Side-chain changes in a nanobody against FtsZ

The target was a sequence annotated as cell division protein FtsZ from Enterobacteriaceae, possibly only part of the protein. The site was a patch of beta strands and neighboring loops, with hydrophobic and charged side chains close together.

Target sequence: MFRWPGDIGRHEDEMTNYGTTTLPRTSVVPGMLVKYQGRTYRASANVGKGLYLFTLFERLRTTNDEIEVYLNQHGKPATH

Starting nanobody (VHH, 125 residues): EVQLVESGGGLVQPGGSLTLSCAASGFTVDSHDMAWYRQAPGKKRELVAGIEIAGGTVYMDSVKGRFTISRDNAKNSVYLQMNSLRAEDTAVYYCATLIYSYGRSDADLGAYELWGQGTLVTVSS

The predicted pose of the binder on its target:
């Protein structure tokens, strides 16, 4: 598990941003890019315990009813 | 096949500079969080600097203002510019990322760590 050593710099210039939309948490599938608390996460398992989100630096779980996701160039949720 | 290959380590005097390179293959660096870690003998591996998919950066406190992480998408590479080097920076430096397979349970979250082989930086008089 990677540990976070301290401050994190915020920067968004290197990613194409076609905006975001809000989905019910139950509609989030693995691979979607999620904006959560001002940071970008990748969605993983979405199970009874909640939606798991991760970066290289951290993992977390959310039970929020609505999730903000990034859109691709076609206005659909961005995935990888 | 996915791979990370570090280069640029060497022997440098205190106050000197080095640029480390990490070349990625099998995936693109602009779609992954990327980081440099280091490990000195007898110590735990520690995060040095990271760069997020969205471009945000993070640094450990002791390297802020001295080290800069950057990404070159055209070369599919990540760099660590190290300035004002100190003896305490002596370590093997590793490039790392997560490779995604997207898990379906809380027991399998669908990512594993990919590490390079490491490159040695020695800061000595």
């Amino acid at each position: 598990m990677f540990r976070w050593p301290g401050d994190i710099g915020r920067h968004e210039d290197e990613m194409t941003n076609y905006g975001t939309t809000t989905l019910p948490r139950t509609s989030v599938v693995p691979g979607m890019l999620v904006k959560y608390q001002g940071r970008t996460y990748r969605a993983s398992a979405n199970v009874g315990k909640g939606l798991y989100l991760f970066t290289l630096f951290e993992r977390l779980r959310t039970t929020n009813d609505e999730i903000e996701v990034y859109l691709n160039q076609h206005g659909k949720p961005a995935t990888h | 096949e996915v791979q990370l290959v570090e280069s640029g380590g060497g022997l440098v005097q205190p106050g000197g500079s080095l640029t480390l390179s990490c070349a990625a293959s099998g995936f693109t660096v602009d779609s992954h969080d990327m980081a440099w870690y280091r490990q000195a003998p007898g110590k735990k591996r520690e995060l040095v600097a990271g760069i997020e998919i969205a471009g945000g950066t993070v640094y450990m406190d002791s390297v802020k203002g001295r080290f800069t992480i950057s990404r070159d998408n055209a070369k599919n590479s990540v760099y660590l510019q190290m300035n004002s080097l100190r003896a305490e920076d002596t370590a093997v430096y590793y490039c790392a990322t997560l490779i995604y397979s997207y898990g379906r349970s809380d027991a399998d979250l669908g990512a594993y760590e990919l590490w390079g082989q490491g490159t040695l930086v020695t800061v000595s008089s």

Numbering runs sequentially along each chain and follows no antibody scheme. On the target, the strands supplied R39, T40, R42, S44, A45, F54 and Y70, among others, while the loops supplied residues such as M15, P30, L56, F57, E58 and H80.

Each round made one change to the reference, meaning the best nanobody up to that point. All structures and binding effects here were computed, and it would take experiments to confirm them.

Round 1 tried A54L in CDR2, where the alanine rested against target M15. Predicted binding moved in neither direction, so the starting design remained the reference. Leucine kept M15 and also reached target T40 and Y70, while binder Y102 lost its hydrogen bond to the backbone of target H80. There seemed to be room for a larger side chain, but no net reward for it.

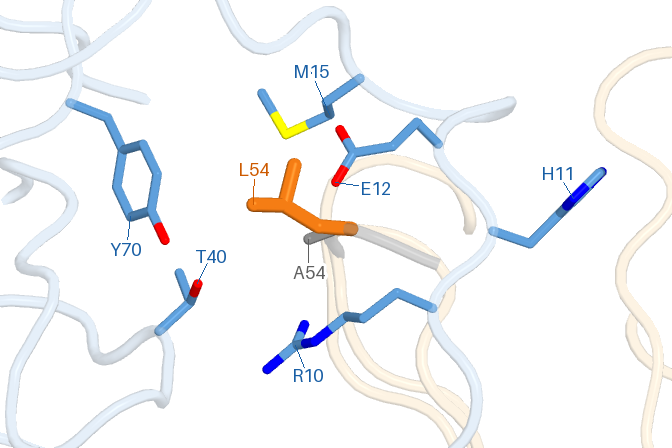
A54L, with the old side chain in gray, the new one in orange, and target residues including M15, T40 and Y70 in blue. Each close-up shows one of several predicted models, with close polar atoms joined by dashes; only those that persist from model to model count as bonds in the text.

Round 2 made S31T in CDR1, at a serine whose backbone hydrogen-bonded to target R42. The computed outcome was no real change in binding, and serine stayed. Threonine preserved the bond and added contact with target H80, and binder E113 picked up target M1. A bond made through the backbone probably depended little on the side chain.

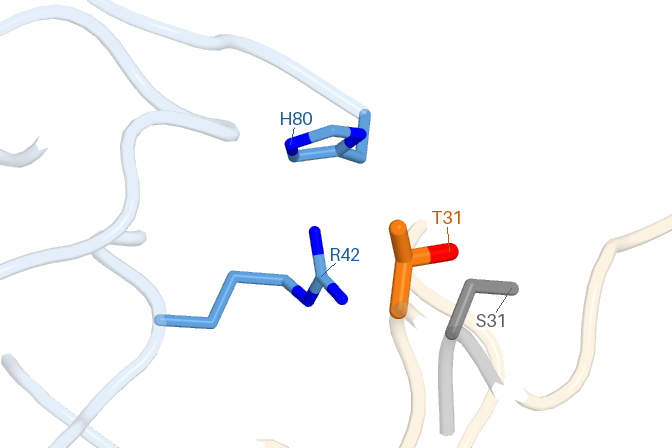
S31T beside target R42 and H80.

Round 3 introduced D106R in CDR3. The aspartate lay against target K49 and Y52 and formed a salt bridge with that lysine. The modelled interaction became far stronger, and this variant became the reference.

The arginine itself only grazed target P30, but the pose shifted. Binder E52 now leaned on target R39, binder Y100 met target H80, and binder Y102 gave up contact with target G31 while gaining a hydrogen bond to the P30 backbone. Binder L109 lost contact with target Y52 and a hydrogen bond to S44. The benefit likely came from this reseating, which suggests that the aspartate, despite its salt bridge, had favored a poorer arrangement.

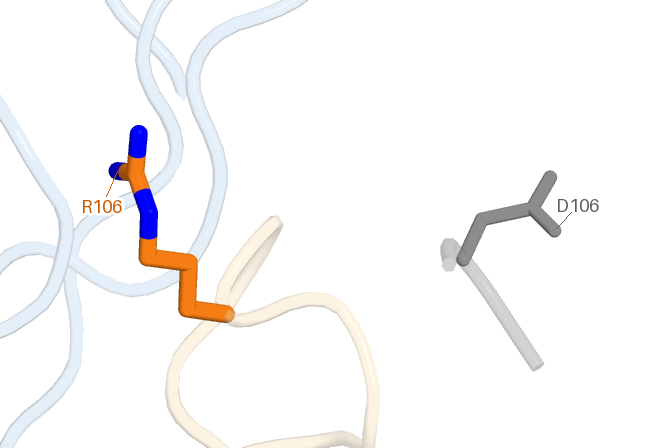
D106R, with the old binder laid onto the new pose.

Round 4 tested L98I in CDR3, where leucine sat against target F54 and L56. For predicted binding this was very harmful, and leucine was retained. The variant could not be placed reliably on the target. Isoleucine is similarly hydrophobic but branches closer to the backbone, so shape probably mattered here.

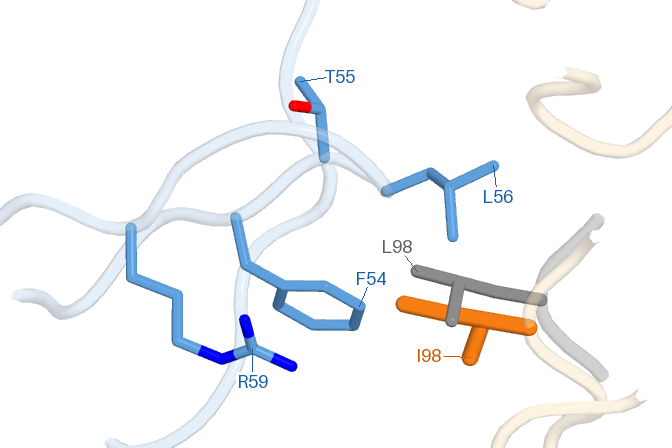
L98I near target F54, T55, L56 and R59.

Round 5 made L109S in CDR3. In the reference, this leucine touched target P30, R42 and F54 and shared a backbone-to-backbone hydrogen bond with S44. The calculations indicated that serine strongly disfavored complex formation, so it was dropped. No dependable pose emerged. A small polar side chain presumably could not supply the packing that held this stretch of loop against the target strand.

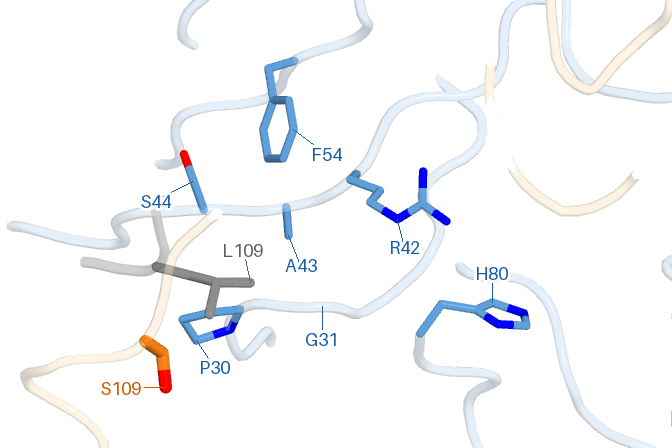
L109S with target residues including P30, R42, S44 and F54.

Round 6 turned to D33K in CDR1. The aspartate contacted target L56 and hydrogen-bonded to its backbone. With lysine present, modelled binding appeared greatly diminished, and the reference stood. The new contacts were too uncertain to read, but a lysine side chain cannot accept a hydrogen bond from a backbone NH, which may explain the loss.

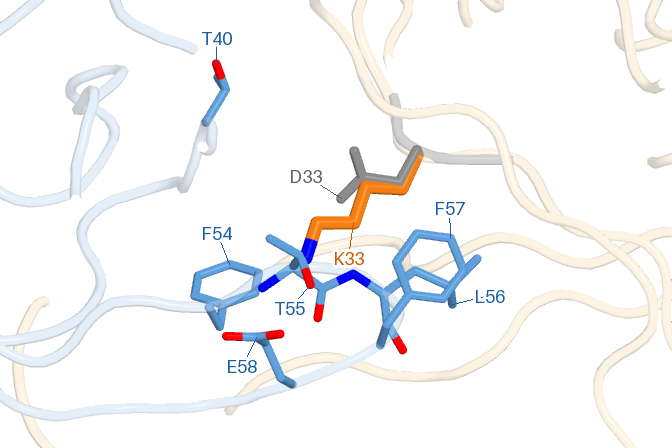
D33K laid onto the earlier design's pose, near target F54, T55, L56 and F57.

Round 7 tried D33W, replacing the same aspartate at target L56 with a large aromatic ring. The direction of predicted binding was steeply downward, and aspartate stayed. The complex had no trustworthy geometry. Taken with lysine, this suggested a need for a compact hydrogen-bond acceptor, which neither replacement offered.

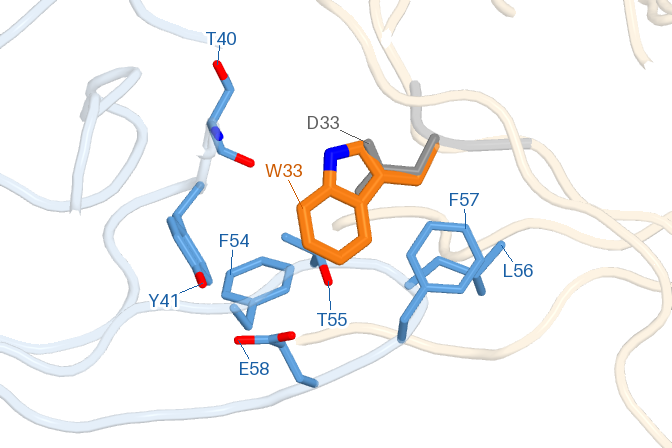
D33W laid onto the earlier design's pose, near target T40, Y41, L56 and F57.

Round 8 made Y102S in CDR3, where tyrosine lay against target P30 and hydrogen-bonded to its backbone. The outcome was a large predicted loss of binding, and the change was discarded. No clear binding mode was found. Aromatic rings pack well on proline, and serine probably lacked both the surface and the reach to substitute, even with its own hydroxyl.

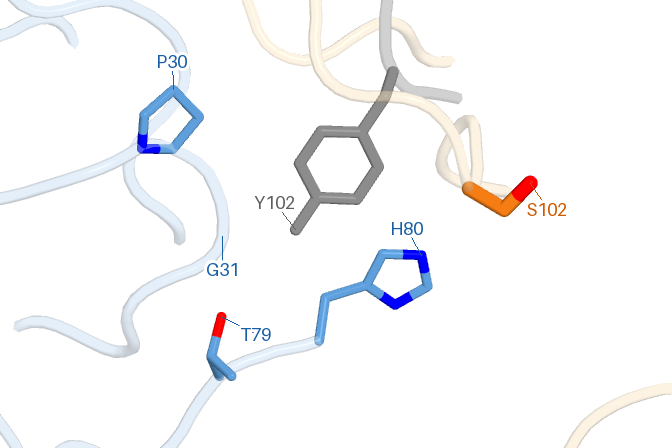
Y102S laid onto the earlier design's pose, with target P30, G31, T79 and H80.

Round 9 tested L109P, at the leucine that contacted target P30, R42 and F54 and paired with the S44 backbone. The computed interaction lost much of its strength, so leucine remained. The variant's placement was unresolved. Proline has no backbone NH and restricts the chain, which could disrupt the pairing. Serine kept its NH and also fared badly, however, so lost leucine packing was the simpler shared explanation.

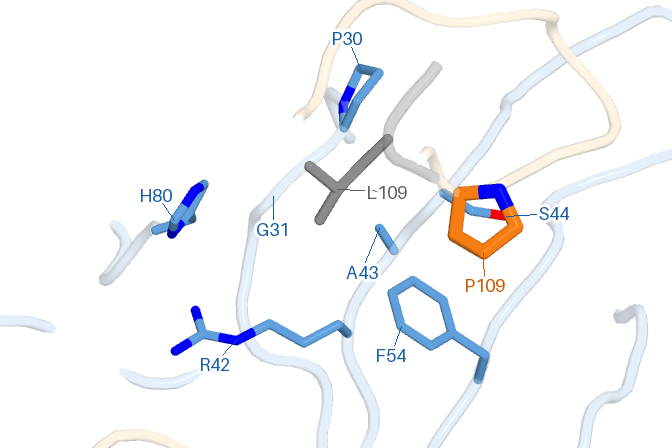
L109P laid onto the earlier design's pose, near target P30, R42, S44 and F54.

Round 10 introduced V58R in CDR2, where valine only brushed target F57. For predicted binding this was beneficial, and it was carried forward with D106R. Arginine lay against target F57 and formed a salt bridge with target E58. Binder D33 also gained contact with F57, while binder E52 lost its packing against target R39. The new salt bridge and packing apparently outweighed the cost of bringing a positive charge near R39.

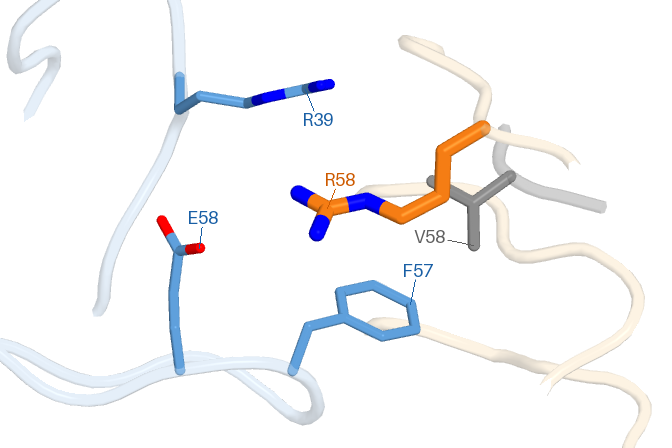
V58R with target R39, F57 and E58.

Round 11 made D108Y in CDR3, at an aspartate in glancing contact with target P30, S44 and A45. The calculations indicated that tyrosine favored complex formation, and it joined the reference. It settled against target A45, while neighboring binder L109 gained packing on target R42 and a hydrogen bond from its backbone to S44. The ring may have helped seat this segment, although removing the negative charge could also have contributed.

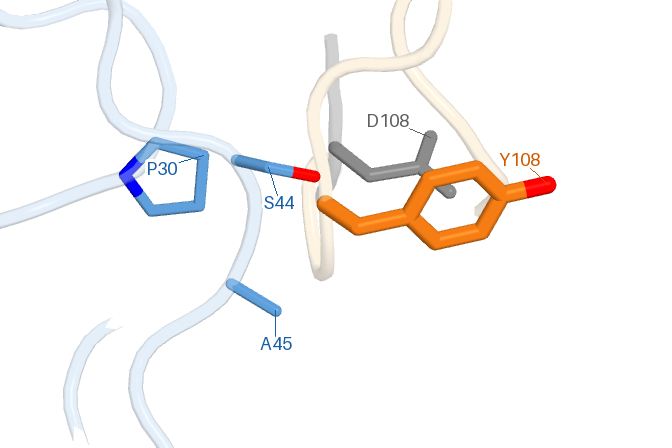
D108Y with target P30, S44 and A45.

Round 12 tried E113I in CDR3, where glutamate had no consistent partner on the target. With isoleucine present, predicted binding appeared unaffected, and the change was not kept. Isoleucine reached target L56, but the contacts that binder Y108 and L109 had gained in round 11 disappeared. The gain and the losses may have cancelled out.

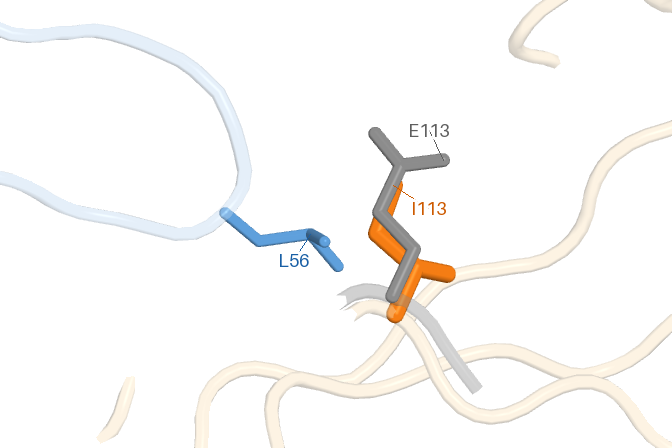
E113I beside target L56.

Round 13 made R106Q, at the arginine that skimmed target P30 and H80. Computed binding stayed about level, so arginine remained. Glutamine made only faint contact with target P30, and binder Y108 lost its contact with target A45. Since a neutral residue served about as well, the gain in round 3 probably did not require a positive charge.

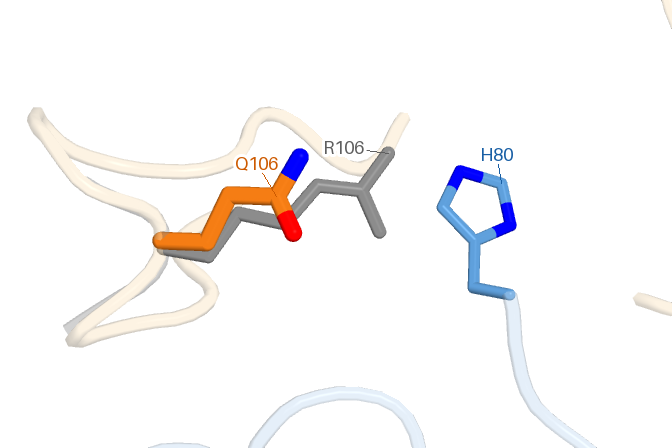
R106Q beside target H80.

Round 14 tested A54K. By then the alanine sat against target T16, T40 and Y70. The predicted outcome was no real change in binding, and alanine was kept. In a shifted pose, lysine touched target T40 and Y70 and hydrogen-bonded to the T16 backbone, while binder I53 left target M15 and binder Y108 left target A45. As with leucine, the position seemed to accommodate extra bulk without profiting from it.

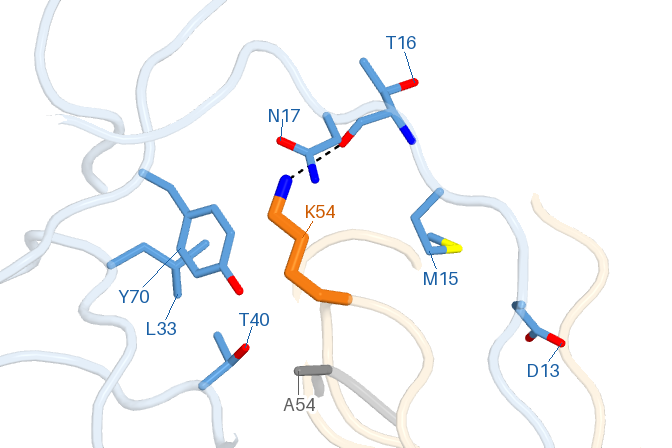
A54K among target residues including M15, T16, T40 and Y70.

Round 15 made R106G, again replacing the arginine that lightly touched target P30 and H80. The modelled interaction was far weaker than that of the reference, which stood. Glycine had no lasting target contact, and the pose moved. Binder A54 lost target T16 and T40, and binder R58 lost its salt bridge to target E58. With arginine and glutamine both well ahead of aspartate and glycine, a longer, non-acidic side chain may have supported the loop's shape, whereas glycine perhaps made it too flexible.

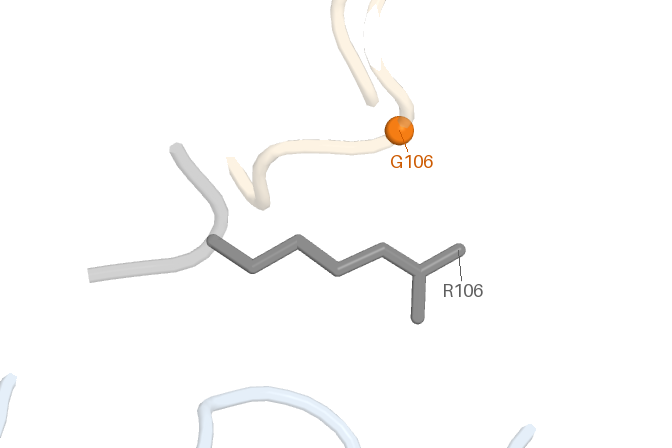
R106G, with the old binder laid onto the new pose.

Round 16 tried Y100V in CDR3, where tyrosine lay across target R42, F54 and H80. For computed binding this was highly detrimental, and tyrosine stayed. Valine still touched R42 and F54 but no longer reached H80. Binder I53, Y108 and L109 also lost their packing on target M15, A45 and R42, respectively. The ring's span likely helped steady the wider interface.

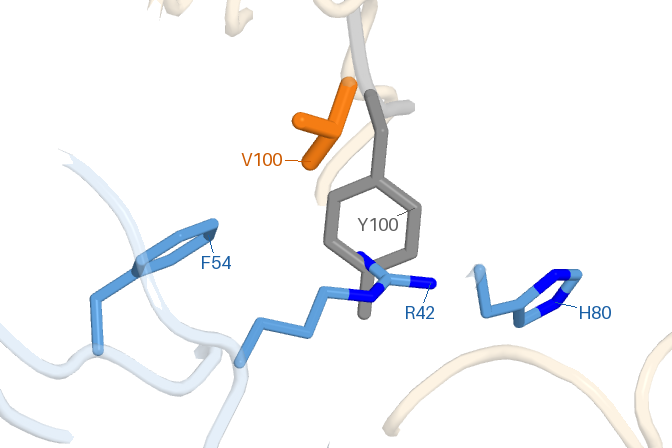
Y100V with target R42, F54 and H80.

Round 17 made S31G, at a serine that now touched target M15 as well as bonding to R42 through its own backbone. The calculations indicated that glycine was neutral toward complex formation, so the reference was unchanged. The backbone bond survived. Binder positions 31 and 53 lost contact with target M15, but binder D30 gained packing on target E14 and M15 and a hydrogen bond to the M15 backbone, possibly compensating. As with threonine, the side chain's identity seemed to matter little.

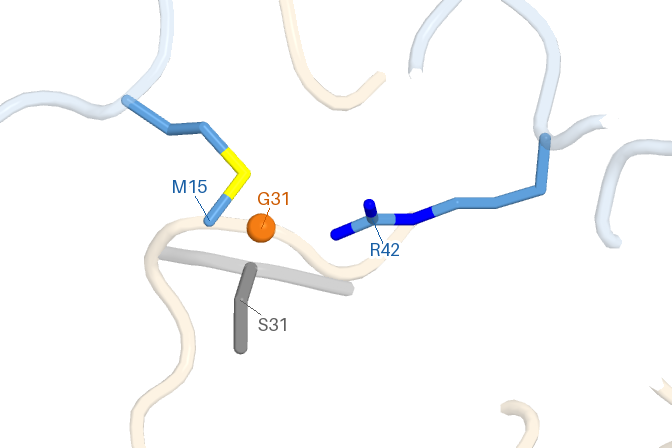
S31G beside target M15 and R42.

The best design overall was the round 11 variant, carrying D106R, V58R and D108Y. It was predicted to bind far better than the start, and its interface was modelled with confidence.

Final sequence: EVQLVESGGGLVQPGGSLTLSCAASGFTVDSHDMAWYRQAPGKKRELVAGIEIAGGTRYMDSVKGRFTISRDNAKNSVYLQMNSLRAEDTAVYYCATLIYSYGRSRAYLGAYELWGQGTLVTVSS

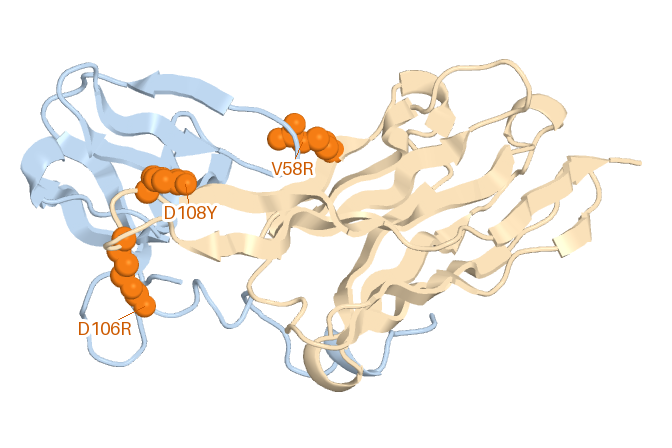
The whole final complex, with the target in pale blue, the binder in pale orange, and side chains that differ from the start as orange spheres.

For this target, the predictions favored a CDR3 with well-fitted hydrophobic and aromatic side chains. That meant leucine at binder position 98 against target F54 and L56, tyrosine at 100 across target R42, F54 and H80, tyrosine at 102 on target P30, and leucine at 109 against target R42 and F54 with its backbone paired to S44. They also preferred tyrosine to aspartate at 108, beside target A45. Position 106 did best with arginine or glutamine, apparently through an effect on the pose.

Outside CDR3, the predictions favored aspartate at binder position 33, bonded to the backbone of target L56, and arginine at 58, reaching target F57 and E58. Binder positions 31, 54 and 113 tolerated the replacements tried without benefiting. The changes to avoid, going by the predictions, were lysine or tryptophan at 33, isoleucine at 98, small side chains at 100 or 102, serine or proline at 109, and aspartate or glycine at 106.